Mutating a minibinder against a RelE/ParE family toxin

The target is a bacterial type II toxin-antitoxin system toxin of the RelE/ParE family.

Target sequence: MTYRLEFTARSKAQLGKLPKNAQVRLAERIAALADDPRPPGSRKIKGHSDCYRIRWGDYRIVYTIVDKDLVVLVVCAGHRREVYERLASMEPTIRQLRREELD

Starting minibinder: DKKRLRKLLKKLKKRRRKLNRRINRLEKQFKKARGDPVKGKKIAQKLQITKRKSFRASARIKVVRIMQ

Modelled complex:
């Protein structure tokens, strides 16, 4: 079963700002989400609709899963100190984007 | 730093091209195996695996391009 990977504009910008070693490692892990959106080492984020995170070192990638449409939407990325605040600020955006993927 | 991502991108594109050529060969073999259900099933299994690998290579290419 294979998922389509989609990215918010914000997540694209944030991914490009990560240190290069984190970019290389996280690129592999993000791509693997297309085969398994809930891999070992992922963690569901409480209080957010089907949001999960994967990590490398101090850096996190937050994504939501739309199983009905086989979509993984990468929402935001960043340092562990910042990324959950970024997710909280994006909740209305995530809800709208999930609705658009369903349509 | 940029070199590392560009080198990875080149490697992934080469891998995807090889996988797509193999997909084309397997599709031809599958057509030739009509009338032989055992052989056809084996080829179909290889074809599914190879298509998934090609899709995974395309997913990696997409992510690396975003990070550049």
């Amino acid at each position: 079963m294979t998922y389509r990977l989609e990215f918010t504009a914000r997540s694209k910008a944030q991914l490009g700002k990560l240190p290069k070693n984190a970019q290389v490692r996280l690129a592999e892990r993000i791509a693997a989400l297309a085969d398994d959106p809930r891999p070992p080492g992922s963690r569901k984020i409480k209080g957010h609709s089907d949001c999960y995170r994967i990590r490398w070192g101090d850096y996190r990638i937050v994504y939501t899963i739309v199983d009905k449409d086989l979509v993984v939407l990468v929402v935001c990325a960043g340092h562990r100190r910042e990324v959950y605040e970024r997710l909280a600020s994006m909740e209305p955006t995530i809800r709208q984007l999930r609705r658009e993927e369903l349509d | 730093d940029k070199k590392r991502l560009r080198k990875l991108l080149k490697k992934l594109k080469k891998r995807r091209r090889k996988l797509n050529r193999r997909i084309n060969r397997l599709e031809k073999q599958f057509k030739k195996a009509r009338g032989d259900p055992v052989k056809g099933k084996k080829i179909a299994q290889k074809l599914q695996i190879t298509k998934r690998k090609s899709f995974r290579a395309s997913a990696r290419i997409k992510v690396v391009r975003i990070m550049q």

Every structure here, and every gain or loss in binding, is computed rather than measured.

Problem: Would p.Lys62Ala hurt how the starting binder, our first baseline, sticks to the target?

Solution: Yes, it is predicted to hurt. Lys62, in the binder's second helix, hydrogen bonds to the backbone of target Leu5, forms a salt bridge with Glu6 and rests against Phe7. Alanine lacks the reach and charge for this, and the model cannot place the variant reliably. The baseline stays.

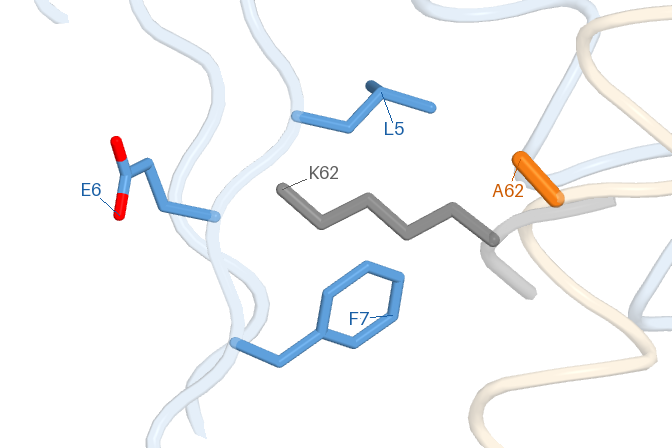
p.Lys62Ala beside target Leu5, Glu6 and Phe7, with the old side chain gray, the new one orange and target residues blue. The close-ups each come from a single predicted structure, whose polar contacts are dashed; the text follows the consensus of the predictions, so the two can differ.

Problem: In the computational model, does p.Asp1Phe tighten or loosen the complex?

Solution: It loosens it. Asp1, in the binder's opening loop, lies against target Lys20. With phenylalanine the pose is uncertain, perhaps because a negative charge suits that lysine better. Asp1 is kept.

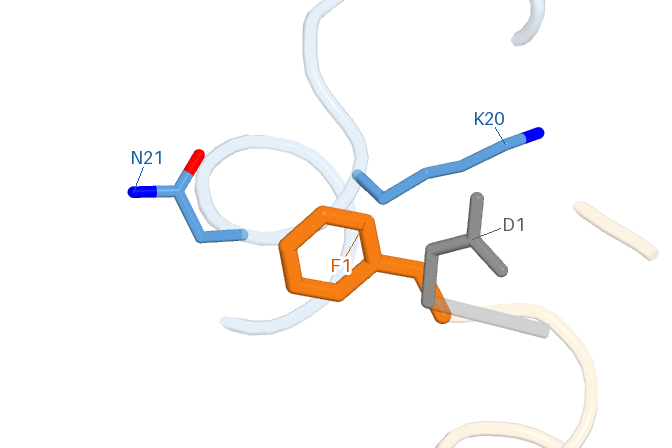
p.Asp1Phe near target Lys20 and Asn21.

Problem: Is the predicted effect of p.Lys62Phe on affinity enhancing, neutral or detrimental?

Solution: Detrimental. A ring offers bulk but cannot replace lysine's polar bonds to target Leu5 and Glu6. No dependable pose emerges, and Lys62 remains.

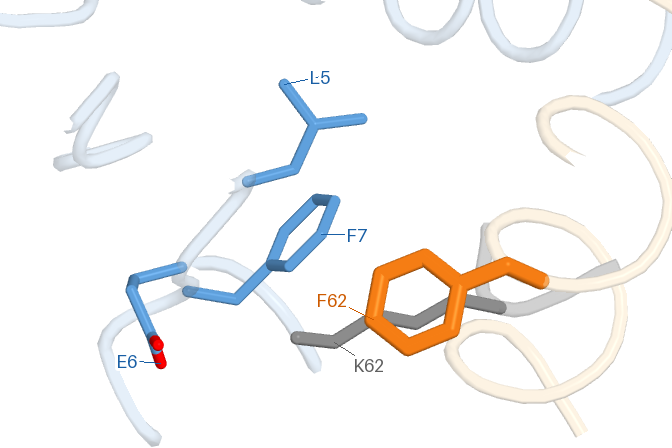
p.Lys62Phe beside target Leu5, Glu6 and Phe7.

Problem: Is predicted binding gained or reduced with p.Arg56Asn?

Solution: Reduced. Arg56, in the binder's second helix, lies over target Ala31 and Ala32 and pairs with Asp35. Short, polar asparagine probably replaces neither the packing nor the salt bridge. Its placement is unresolved, and the baseline holds.

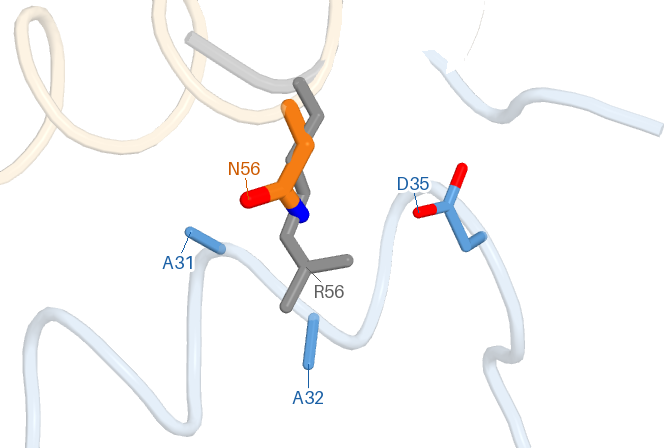
p.Arg56Asn with target Ala31, Ala32 and Asp35.

Problem: What does p.Val64Pro do to modelled affinity?

Solution: It lowers it, leaving no trustworthy pose. Binder Val64 only grazes target Ala27, so the likelier cause is proline distorting the second helix, which supplies most of the interface. Valine stays.

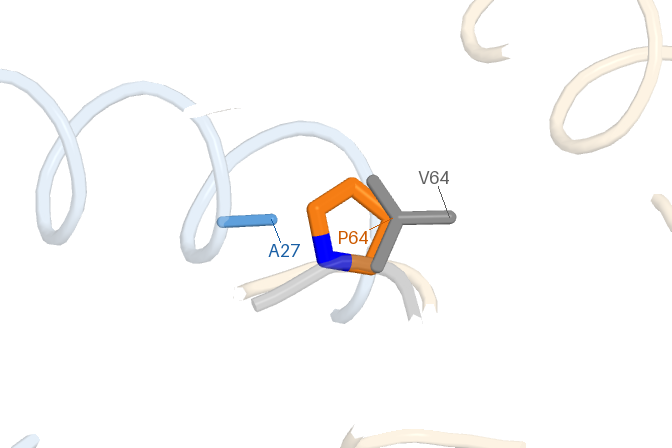
p.Val64Pro near target Ala27.

Problem: Would p.Ala59Gly be expected to weaken binding?

Solution: Yes. Binder Ala59 makes only faint contact with target Leu5, Ala31 and Ala34, yet with glycine the model is unsure of the complex. Removing the methyl group may leave a gap and make the second helix more flexible. Alanine is retained.

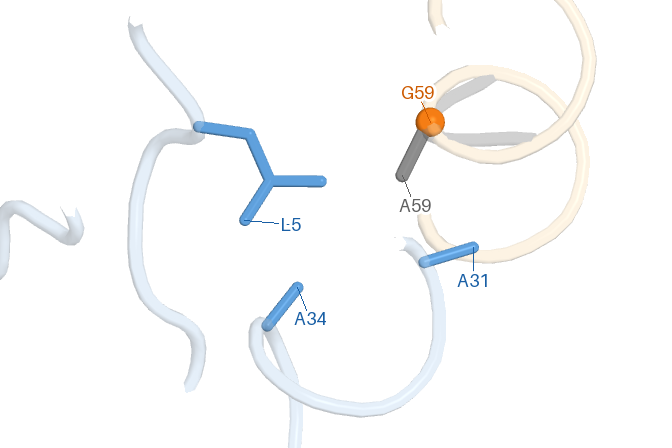
p.Ala59Gly among target Leu5, Ala31 and Ala34.

Problem: Does p.Val63Gln tighten or loosen the modelled complex?

Solution: It loosens it. Val63, in the binder's second helix, sits against target Ala27 and Ile30. Glutamine's polar amide is probably ill suited to this hydrophobic patch, and the variant has no reliable pose. The baseline is unchanged.

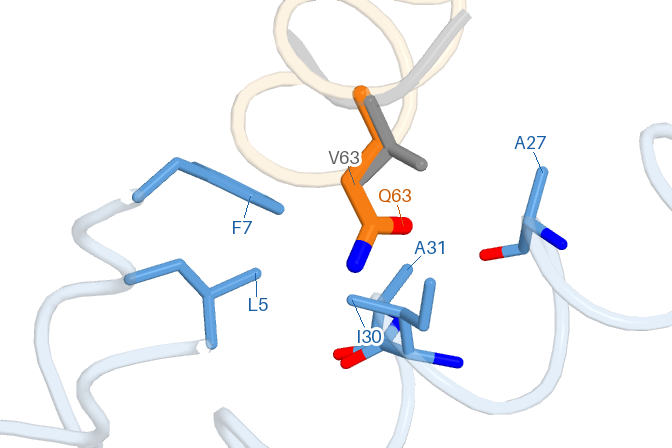
p.Val63Gln overlaid on the baseline pose, with target Leu5, Phe7, Ala27, Ile30 and Ala31.

Problem: Classify the predicted effect of p.Arg60Phe: enhancing, neutral or detrimental?

Solution: Strongly enhancing. Arg60, in the binder's second helix, forms a salt bridge with target Glu28 and touches Ala31. Phenylalanine gives up the charge pair but lies across Ala27, Glu28 and Ala31. The small alanines plausibly leave a shallow, nonpolar surface that suits a flat ring. This variant becomes the baseline.

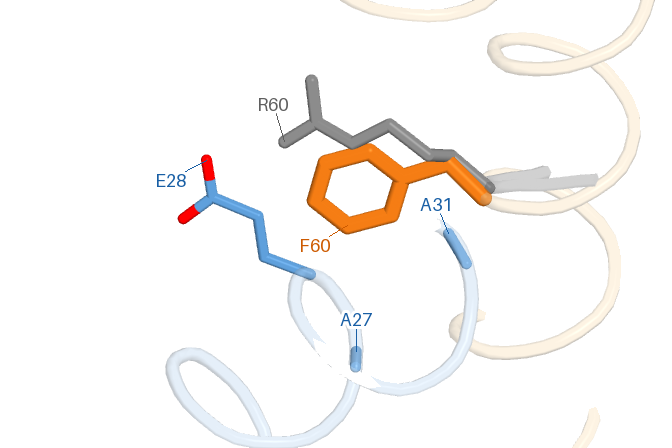
p.Arg60Phe against target Ala27, Glu28 and Ala31.

Problem: With p.Arg52Tyr, does the model gain or lose binding?

Solution: It loses binding. Arg52, in the binder's second helix, rests against target Asp35. Tyrosine keeps that contact and adds a hydrogen bond, while target Ala31 gains contact with binder Val63 and loses it with Arg56. These changes do not clearly explain the loss, though a positive charge near Asp35 may matter. Arg52 stays.

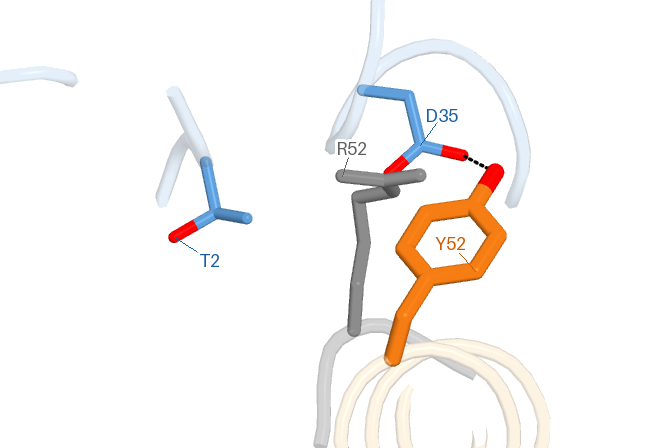
p.Arg52Tyr with target Thr2 and Asp35.

Problem: How does p.Arg4Tyr change predicted affinity?

Solution: It raises it. Arg4, in the binder's first helix, merely brushes target Asn21 and Val24. Tyrosine settles against Lys20 and Val24 and hydrogen bonds to Gln23, while binder Lys2 gains a hydrogen bond to the backbone of target Gly16. A ring with a polar tip seems to suit this mixed surface. The mutation joins Phe60 in the baseline.

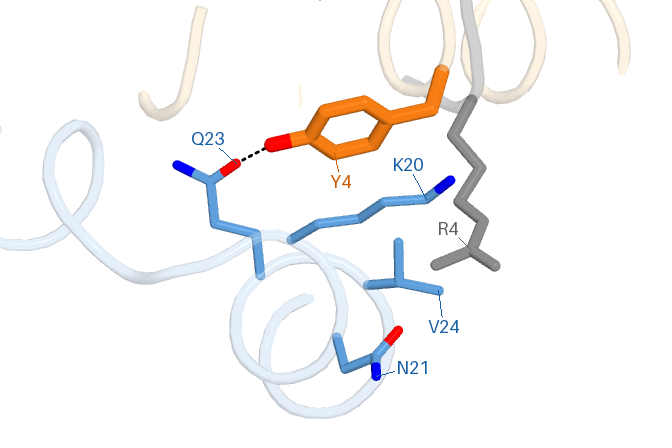
p.Arg4Tyr with target Lys20, Asn21, Gln23 and Val24.

Problem: Would p.Arg56Val hurt the binder's modelled grip on the target?

Solution: No, it should help. Arginine's salt bridge with target Asp35 and contact with Ala32 go, and valine packs against Ala31 and Asp35. Along the same binder helix, Phe55 picks up contact with target Tyr3, Ala59 with Leu5, and Lys62 regains its salt bridge with Glu6. A compact, nonpolar side chain may seat the helix better, although asparagine was tested on an earlier baseline and is not directly comparable. Val56 is carried forward.

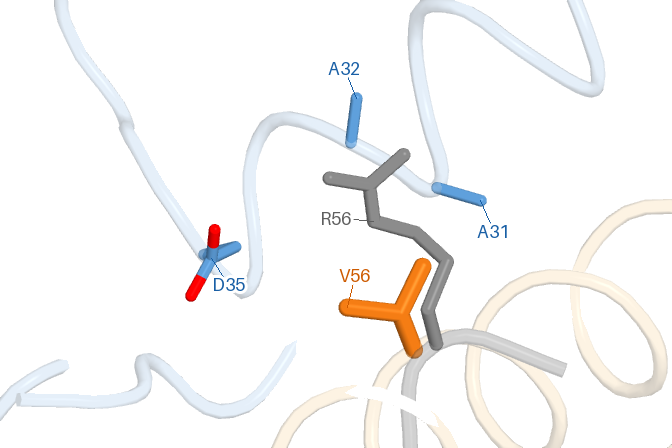
p.Arg56Val with target Ala31, Ala32 and Asp35.

Problem: In the model, is the complex tighter or looser with p.Phe60Ile?

Solution: Much looser, and its arrangement becomes uncertain. Isoleucine is hydrophobic too, but its shorter, branched shape probably cannot cover target Ala27, Glu28 and Ala31 as the ring does. Phe60 is kept.

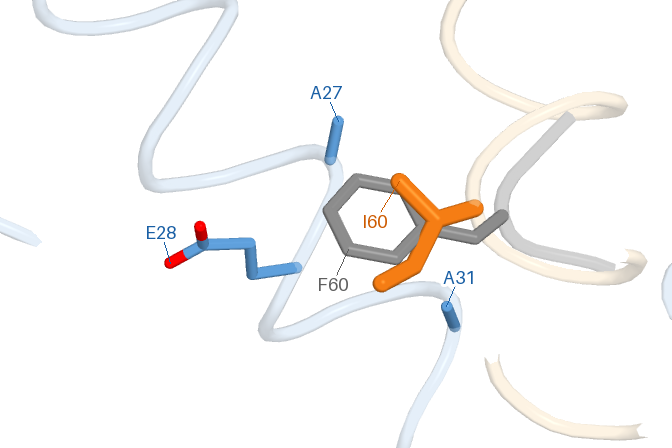
p.Phe60Ile against target Ala27, Glu28 and Ala31.

Problem: Is p.Leu5Thr predicted to be enhancing, neutral or detrimental?

Solution: Strongly detrimental. Leu5, in the binder's first helix, scarcely reaches target Gln23, and threonine makes no consistent target contact. The hydrogen bonds from binder Lys2 to target Gly16 and from Tyr4 to Gln23 disappear, as does binder Ala59's contact with the target's own Leu5. Leucine may therefore hold its neighbours in position, and it stays.

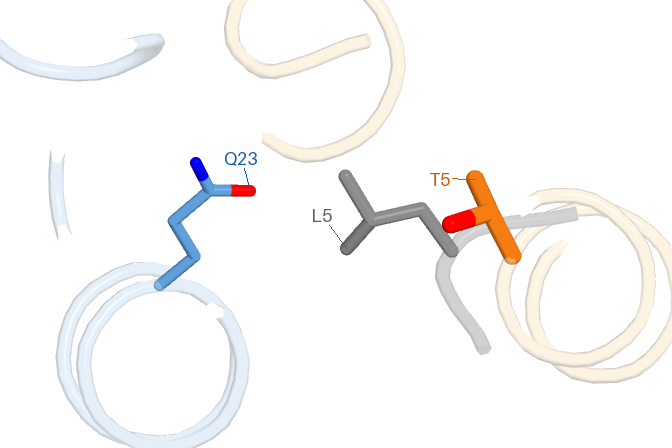
p.Leu5Thr near target Gln23.

Problem: Is computed binding gained or reduced with p.Val64Gly?

Solution: Greatly reduced, with no dependable pose. Losing valine's light touch on target Ala27 hardly explains this. Glycine, like proline, favors helices poorly, so both results suggest that position 64 supports the binder's fold. The baseline stands.

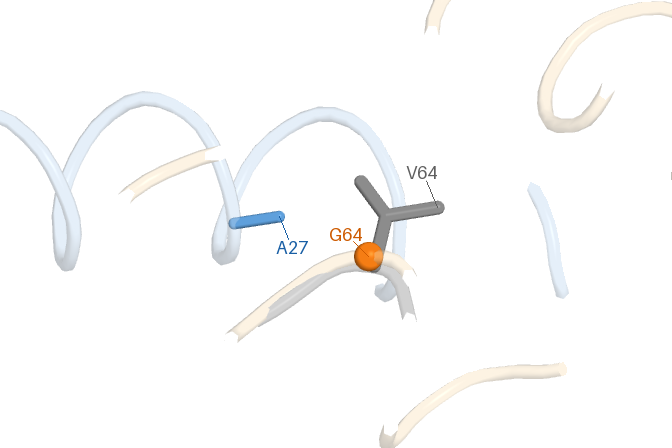
p.Val64Gly near target Ala27.

Problem: What does p.Met67Asn do to expected affinity?

Solution: It lowers it sharply. Met67, near the end of the binder's second helix, reaches target Leu15, Gln23 and Ala27. Asparagine is probably too short and polar for this largely hydrophobic site, and the model cannot settle on a placement. Methionine remains.

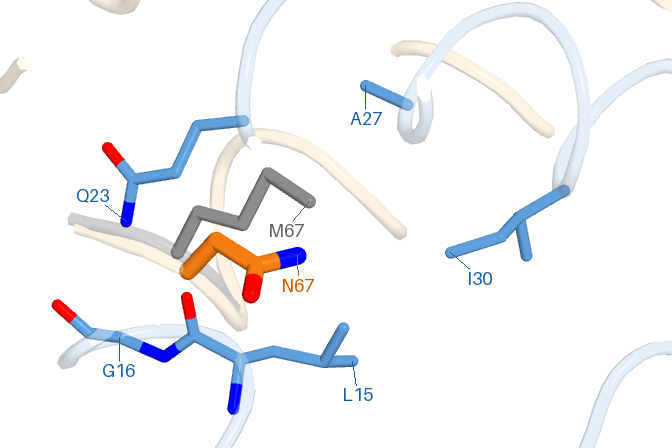
p.Met67Asn overlaid on the baseline pose, with target Leu15, Gly16, Gln23, Ala27 and Ile30.

Problem: On the present baseline, would p.Lys62Phe hurt predicted binding?

Solution: Yes, although this time the model can place it. The ring keeps contact with target Phe7 but loses the bonds to Leu5 and Glu6. Binder Leu8 and Val63 gain contacts with target Val24 and Phe7, while binder Phe55, Ala59 and Ile66 lose theirs with target Tyr3, Leu5 and Leu15. Packing apparently cannot make up for lysine's polar anchoring, so Lys62 stays.

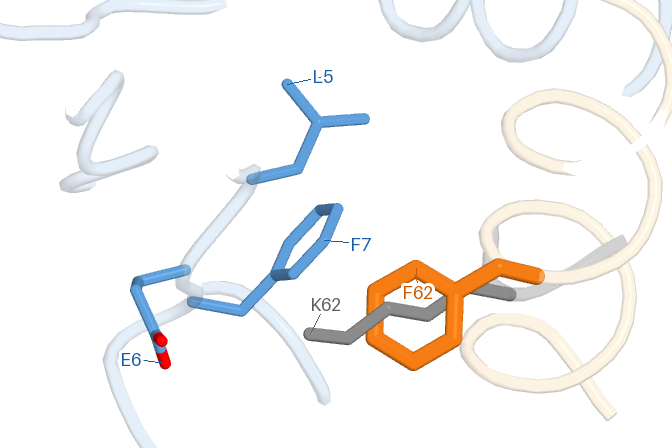
p.Lys62Phe beside target Leu5, Glu6 and Phe7.

Problem: Does p.Ala59Tyr tighten or loosen the computed complex?

Solution: It loosens it. Binder Ala59 now rests against target Leu5 and Ala31. Tyrosine keeps both contacts, adds target Arg4 and Ala34, and hydrogen bonds to the Leu5 backbone. However, binder Val56 loses contact with target Asp35, and Lys62 loses its salt bridge with Glu6. The large ring may displace its neighbours, so alanine is retained.

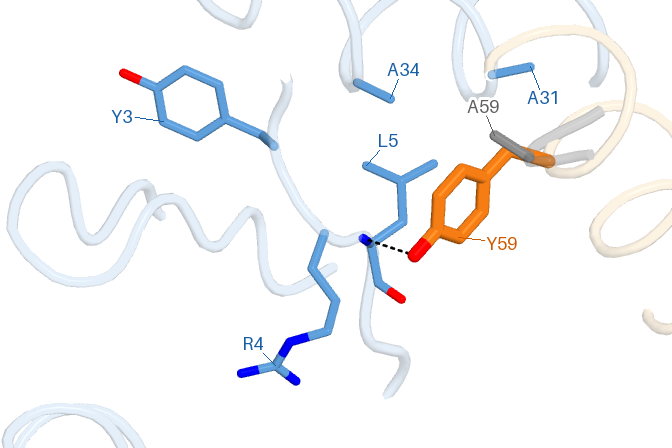
p.Ala59Tyr among target Tyr3, Arg4, Leu5, Ala31 and Ala34.

The best design overall carries p.Arg4Tyr, p.Arg56Val and p.Arg60Phe. It is predicted to bind far better than the starting design, and its interface is modelled with confidence.

Final minibinder: DKKYLRKLLKKLKKRRRKLNRRINRLEKQFKKARGDPVKGKKIAQKLQITKRKSFVASAFIKVVRIMQ

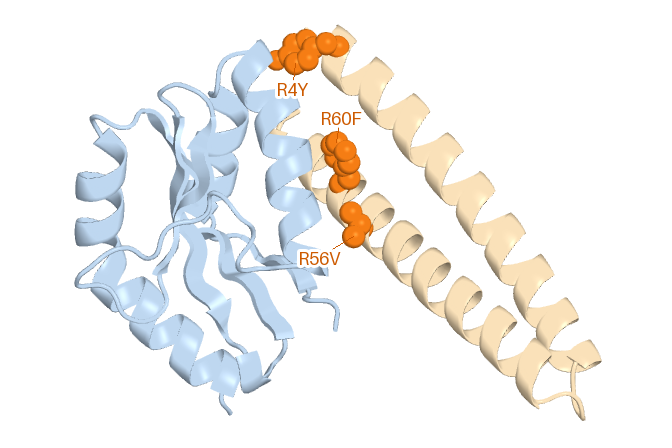
The whole final complex, with the target pale blue, the binder pale orange and the side chains that differ from the start as orange spheres.

The predictions favor a binder helix with a mostly nonpolar face: compact valine at 56, small alanine at 59, a flat ring at 60 over target Ala27, Glu28 and Ala31, valine at 63 against Ala27 and Ile30, and a long hydrophobic side chain at 67 reaching Leu15. Binder Phe55 and Ile66 extend this face but were never varied.

The favored polar anchors are binder Lys62, bonding to target Leu5 and Glu6, and Arg52, which forms a salt bridge with target Asp35 in the final model. At the binder's other end, the predictions prefer Asp1, a tyrosine at 4 that bonds to target Gln23, and a supporting leucine at 5.

They disfavor glycine or proline in the main binding helix, polar amides at 56, 63 or 67, isoleucine in place of the ring at 60, and aromatic rings at 52, 59 or 62, even where a ring adds contacts of its own.